A methionine on a helix of the target, the acetolactate synthase small subunit from a Planctomycetota bacterium, marks a site where nonpolar side chains lie beside acidic ones. The binder is a 90-residue minibinder.

Target sequence: MAKIVPVVKVQDFIGQDVVARDLMLISVTCPPEKRPEMMALIEMFNGKVVDIAQKIVMVEIAGPESKIEAFIDACRPYGIKSMVRTGTVAMARQTRTKTEE

Starting binder: HLSEEDKEEVKELLREVRGLIAQLRRILDEAGDEWSDRDKEELREILRELEKLEKKFEHPSNGYYRTMRNVLKLVIKIMIKRIERIKANQ

Structure prediction before any mutation:
């Protein structure tokens, strides 16, 4: 059962000072003839191929929720085999606070 | 002929991508405080993705016009849907 923990939403819907990221691993049906198409799509979303099988490509993609949702939508015509997401994490947007790591 | 027809269709799709880029730039330029910072940032992300797509397909170095066409058609459809969803937040 999927667990929904909208931490960003609970914390501060007015707070625009957060950087919010979600991480997804998604397995997509992708026969060899569709692979160049899929690779171009993945590259556009700054995703990373983390596994390739004969008819499946597994992709790691990170970003705002809207980017994750858009990539999921782009994958639907190919067929989504499985997908897991961490859920959104957020941190203060102030750039000076990220001096380490 | 396959390559000629695909080449022309890719040109039309790239023109559509450029149209979306221009549209997003105009929206972002005209956006005031009525647009949330989150929605503006999402539009900027979409803009970056479209600019990257335009750059990748501007110089078809490998001649895979059918692949280019298929990717462009899919991405344009998705990006339009995302843009419209964000605009609906207005």
């Amino acid at each position: 059962m999927a667990k929904i923990v909208p931490v960003v939403k609970v914390q501060d819907f007015i707070g625009q000072d957060v950087v919010a990221r979600d991480l997804m691993l998604i397995s997509v049906t992708c026969p060899p003839e569709k692979r160049p198409e899929m690779m171009a799509l993945i590259e556009m979303f700054n995703g990373k191929v983390v596994d390739i099988a004969q008819k499946i490509v597994m992709v790691e993609i990170a970003g705002p929720e809207s980017k994750i949702e858009a990539f999921i939508d782009a994958c639907r015509p190919y067929g989504i085999k499985s997908m897991v997401r961490t859920g959104t994490v957020a941190m203060a947007r102030q750039t000076r606070t990220k001096t380490e790591e | 002929h396959l390559s000629e027809e695909d080449k022309e269709e890719v040109k039309e799709l790239l023109r559509e991508v450029r149209g979306l880029i221009a549209q997003l730039r105009r929206i972002l330029d005209e956006a005031g405080d009525e647009w949330s910072d989150r929605d503006k940032e999402e539009l900027r992300e979409i803009l970056r993705e479209l600019e990257k797509l335009e750059k990748k397909f501007e110089h078809p170095s490998n001649g895979y016009y059918r692949t280019m066409r298929n990717v462009l058609k899919l991405v344009i459809k998705i990006m339009i849907k995302r843009i419209e969803r964000i605009k609906a937040n207005q």

At the start, the binder's second helix meets that methionine, target M44, through K52 and L53, while its third helix runs from target P36 and E37 across to target A70, D73 and A74. All structures and outcomes here are computed by comparing predicted complexes, and none is measured. Every replacement is in the binder, and each variant is judged against the reference, the best design so far.

Is the T67I variant predicted to hold onto the target as well as before? Yes, about as well, so the reference stays. At this third-helix position, threonine and isoleucine both rest against target P36 and E37, and the extra nonpolar bulk seems to add little.

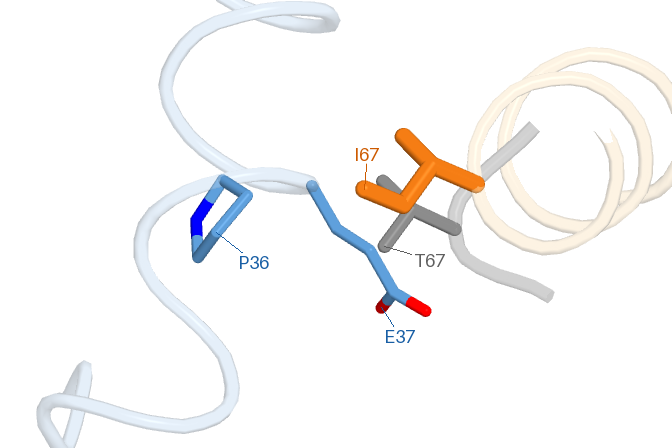
T67I beside target P36 and E37, with the old side chain gray, the new one orange and target residues blue. Throughout, dashed lines are the polar contacts of just the one model drawn; only those that persist from model to model count as bonds in the text.

If you tried N70W/V71L, what would you anticipate for binding? A predicted decline. Both original third-helix residues touch target E37, and binder N70 hydrogen-bonds to it. The variant cannot be placed reliably on the target. A lost hydrogen bond or crowding could be responsible, but the two replacements cannot be separated.

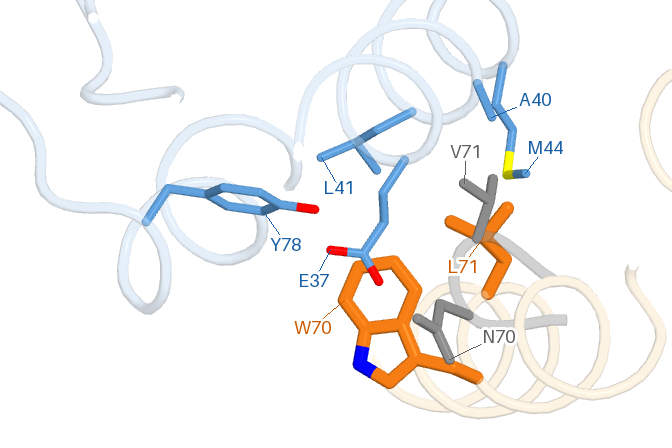
N70W/V71L with target E37, A40, L41, M44 and Y78.

In what direction, if any, would R85F move predicted binding? Downward. Binder R85, on the third helix, has no lasting contact with the target, yet phenylalanine there leaves the binding arrangement uncertain. The contacts do not explain this result.

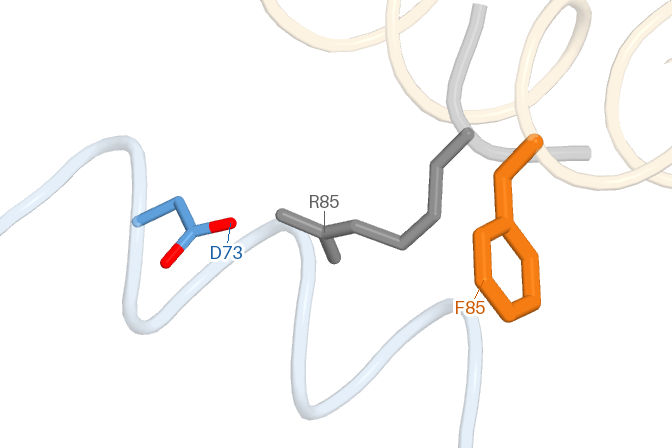
R85F near target D73.

Does L74F/R82E keep the modelled grip of the reference? No, it holds less well. On the third helix, binder L74 lies against target A74, and binder R82 against target A70, but the variant has no dependable placement. An aromatic ring may be too bulky, and a new negative charge near target D73 may also be unwelcome.

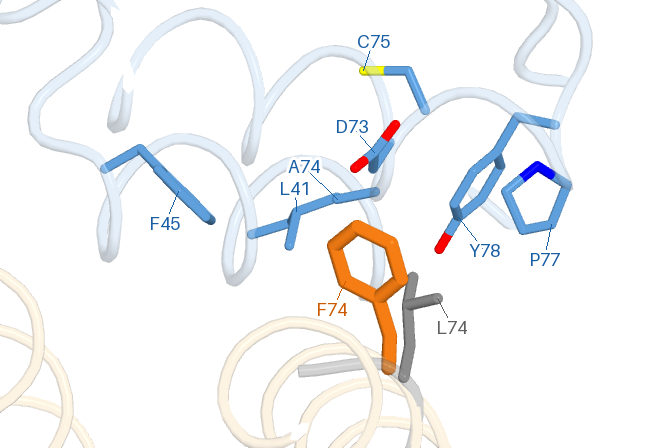
L74F, with the variant laid onto the earlier design's pose, among target L41, F45, A74, P77 and Y78.

What would you expect from V75T/K81Q? Weaker predicted binding. Binder V75 only grazes target L41, while binder K81, further along the third helix, forms a salt bridge with target D73. Threonine brings a hydroxyl toward a nonpolar surface, and glutamine removes the bridge's positive charge. Either could matter, though the modelled complex is too uncertain to show new contacts.

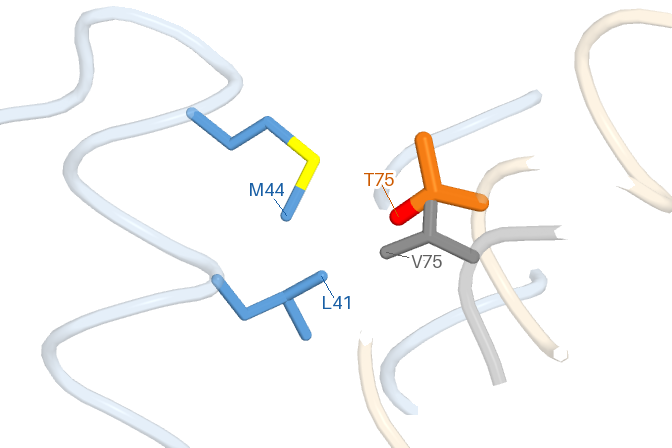
V75T near target L41 and M44.

Which way, if at all, would D37A/I78V shift computed binding? Upward, and both replacements enter the reference. On the second helix, binder D37 has no steady partner, whereas alanine settles against target D17, plausibly because two negative charges no longer repel. On the third, valine retains isoleucine's contacts with target A70, D73 and A74, and binder R82 gains contact with target K67. Neither replacement can be credited alone.

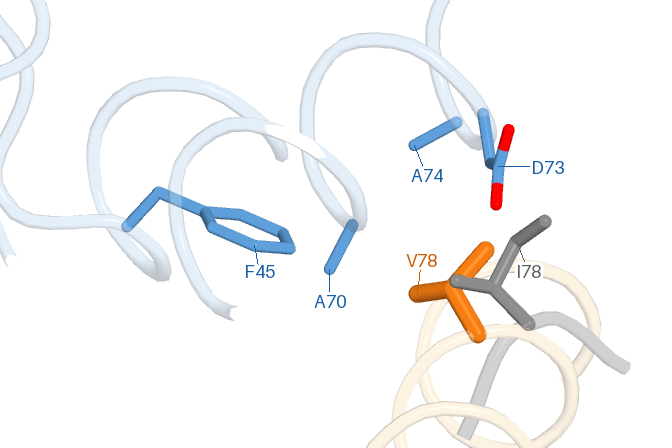
I78V with target F45, A70, D73 and A74.

Is K52Y/T67Y expected to hold on as well as this reference? No, less well. Binder K52 hydrogen-bonds to target N46 and the backbone of target E43, while tyrosine merely brushes target M44. Binder Y67 reaches target P36 as well as E37, which threonine already touches. Losing lysine's hydrogen bonds is a plausible cost, though it is not isolated here.

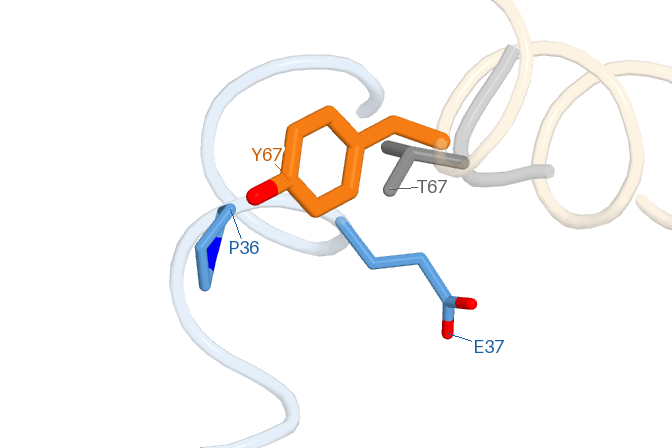
T67Y beside target P36 and E37.

Suppose you made E42D: what would happen to binding? It is predicted to decline. From the second helix, binder E42 touches target P64 and hydrogen-bonds to target S66. Aspartate has the same charge but is one carbon shorter and keeps neither contact, suggesting that reach matters. Elsewhere, contacts with target L41, F45 and N46 are lost, although one with target P77 appears.

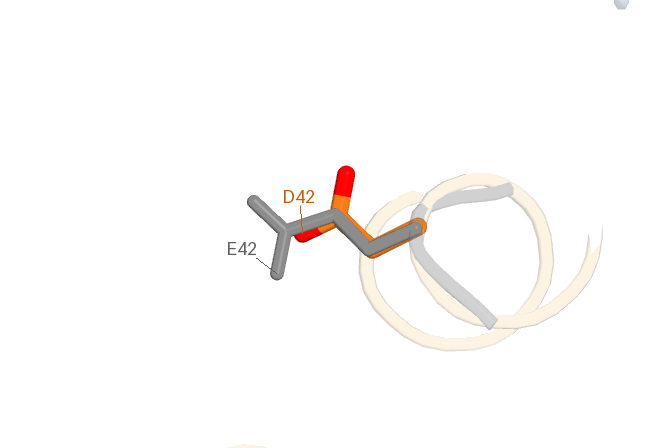
E42D, with the old binder laid onto the new pose and no target residue close enough to draw.

Where would L74F alone take predicted binding? Far downward. Leucine fits against target L41 and A74, while phenylalanine leaves no trustworthy placement. This replacement is therefore harmful in the model without R82E, probably because the ring is too large for the space.

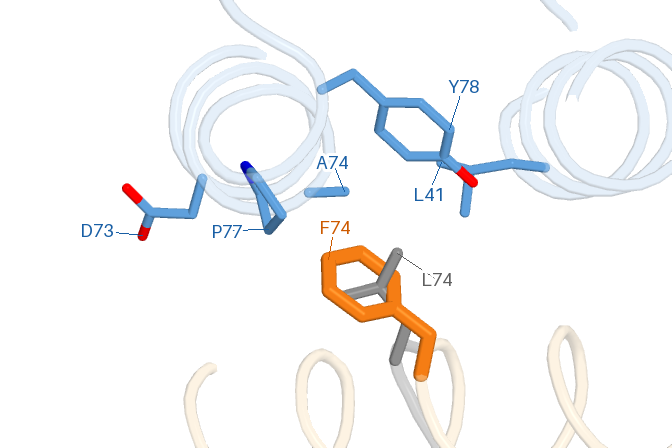
L74F among target L41, D73, A74, P77 and Y78.

Does the K56V variant hold on as well in the prediction? No, its hold weakens. Binder K56, on the second helix, forms a salt bridge with target E43 and leans on target M44. Short, uncharged valine does neither, which likely explains the decline. A new salt bridge between binder R85 and target E69 does not make up the difference.

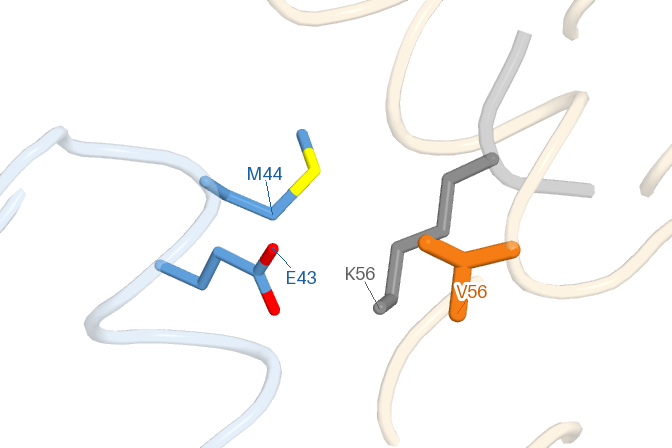
K56V near target E43 and M44.

What outcome would you anticipate for E49Q? A large predicted improvement, which is carried into the reference. Glutamate at this second-helix position only skims target M44 and K67, but glutamine hydrogen-bonds to the backbone of target M44. The likely reason is that an amide can donate a hydrogen bond to a backbone carbonyl, while a carboxylate cannot. Binder E41 also gains a salt bridge with target R21, and binder A37 trades target D17 for R93.

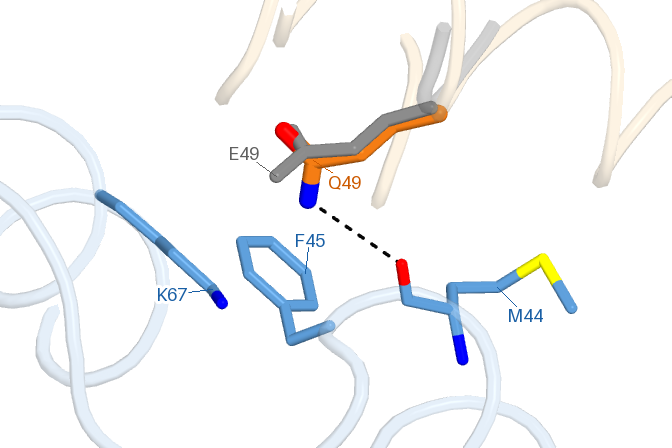
E49Q with target M44, F45 and K67.

In what direction, if any, would N70E/L74Q move modelled binding? Downward. Binder E70 still touches target E37, but loses asparagine's hydrogen bond and brings like charges together. Binder Q74 exchanges leucine's packing against target A74 for glancing contacts in a largely nonpolar patch. Both changes look unfavorable, and their shares are unknown.

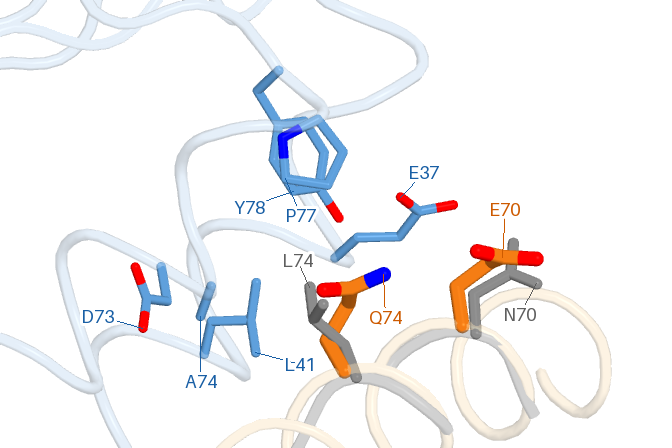
N70E/L74Q with target E37, L41, D73, A74, P77 and Y78.

Is E42R/R82H predicted to hold the target as firmly as the reference? No, less firmly. Both original residues hydrogen-bond to target S66. In their place, binder R42 forms a salt bridge with target E65, and binder H82 hydrogen-bonds to target D73. The binder shifts, losing its Q49 hydrogen bond and its bridge to target R21, which may outweigh the new pairings.

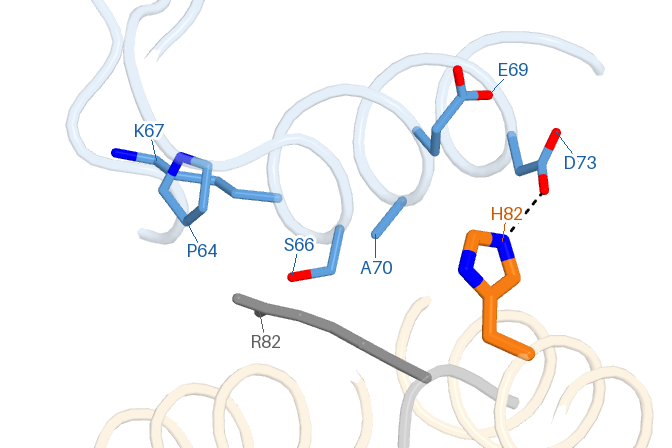
R82H with target S66, K67, E69, A70 and D73.

If you tried E45V, how would binding fare? A decline is predicted. Neither glutamate nor valine at this second-helix position keeps a steady target contact, so direct contacts offer no explanation. Binder E41 does lose its bridge to target R21, perhaps because valine is less suited to a helix.

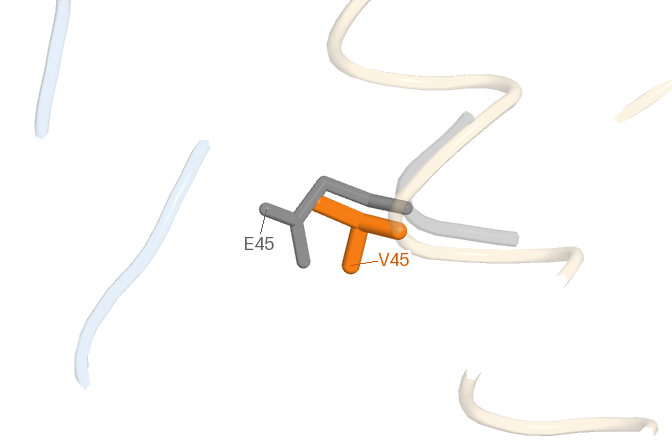
E45V, with no target residue close enough to draw.

Which way, if any, would L74W send computed binding? Steeply downward. Leucine sits against target A74, whereas the tryptophan variant finds no convincing position on the target. Together with phenylalanine, this suggests that there is no room for an aromatic ring.

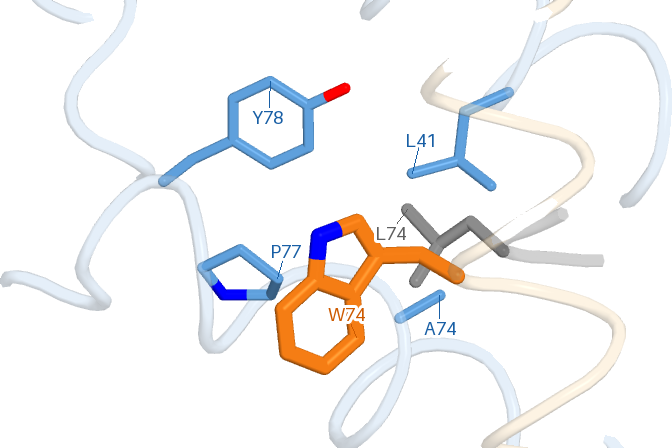
L74W among target L41, A74, P77 and Y78.

Does L74I preserve the predicted hold on the target? Yes, it holds even better and becomes the reference. Where leucine contacts target A74, isoleucine also engages target L41 and Y78. The two side chains are equal in size, so branching nearer the backbone appears to fit this nonpolar patch better.

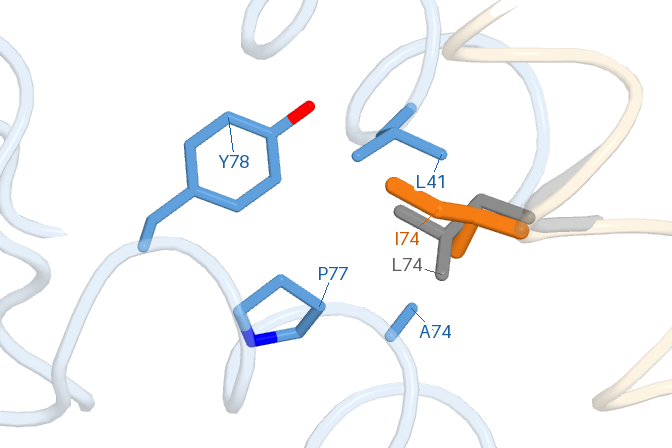
L74I among target L41, A74, P77 and Y78.

What would you expect L53A to do to binding? Essentially nothing in the prediction, and the reference keeps leucine. Alanine still touches target M44, and binder V71 gains contact with target L41. Leucine's extra bulk seems dispensable here.

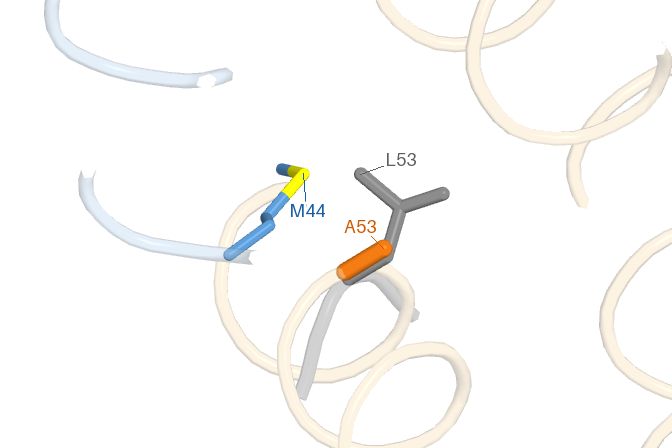
L53A beside target M44.

In what direction, if any, would T67S/R82Q move predicted binding? Far downward. Serine keeps threonine's contact with target E37 but loses target P36. Glutamine stays against target S66 and exchanges target K67 for A70. Binder E41 loses its bridge to target R21, binder E42 its hydrogen bond to target S66, and binder V71 its contact with target A40. This widespread loosening may explain the drop, but cannot be assigned to either replacement.

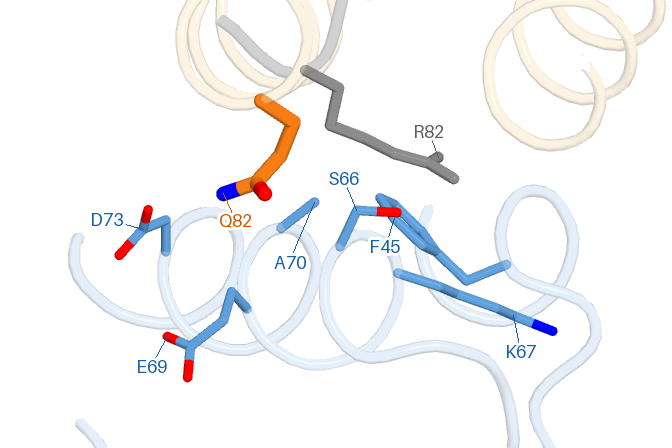
R82Q with target F45, S66, K67, E69, A70 and D73.

The best design overall carries D37A/E49Q/L74I/I78V. It is predicted to bind far better than the start, and its interface is modelled with confidence.

Final binder: HLSEEDKEEVKELLREVRGLIAQLRRILDEAGDEWSARDKEELREILRQLEKLEKKFEHPSNGYYRTMRNVLKIVIKVMIKRIERIKANQ

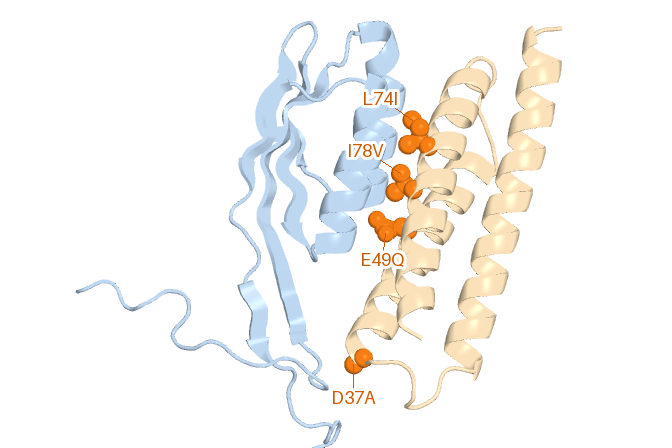
The whole final complex, with the target pale blue, the binder pale orange and side chains that differ from the start as orange spheres.

Against this target, the predictions favor compact nonpolar side chains in the middle of the binder's third helix. Isoleucine is the best residue tried at binder position 74, facing target L41, A74 and Y78, with binder V71, V78 and M79 extending the contact. Polar residues flank them: binder N70 hydrogen-bonds to target E37, binder K81 pairs with target D73, and binder R82 lies along target S66 and K67, though these three are only ever replaced alongside another residue.

On the second helix, the predictions favor a neutral hydrogen-bond donor at position 49 for the backbone of target M44, lysines at 52 and 56 around target E43, and glutamates at 41, for target R21 and R93, and at 42, for target S66. The binder tolerates alanine at 53 and isoleucine at 67. The changes to avoid, by these predictions, are an aromatic ring and probably a polar group at binder position 74, a shorter acid at 42, valine at 45 or 56, and phenylalanine at 85.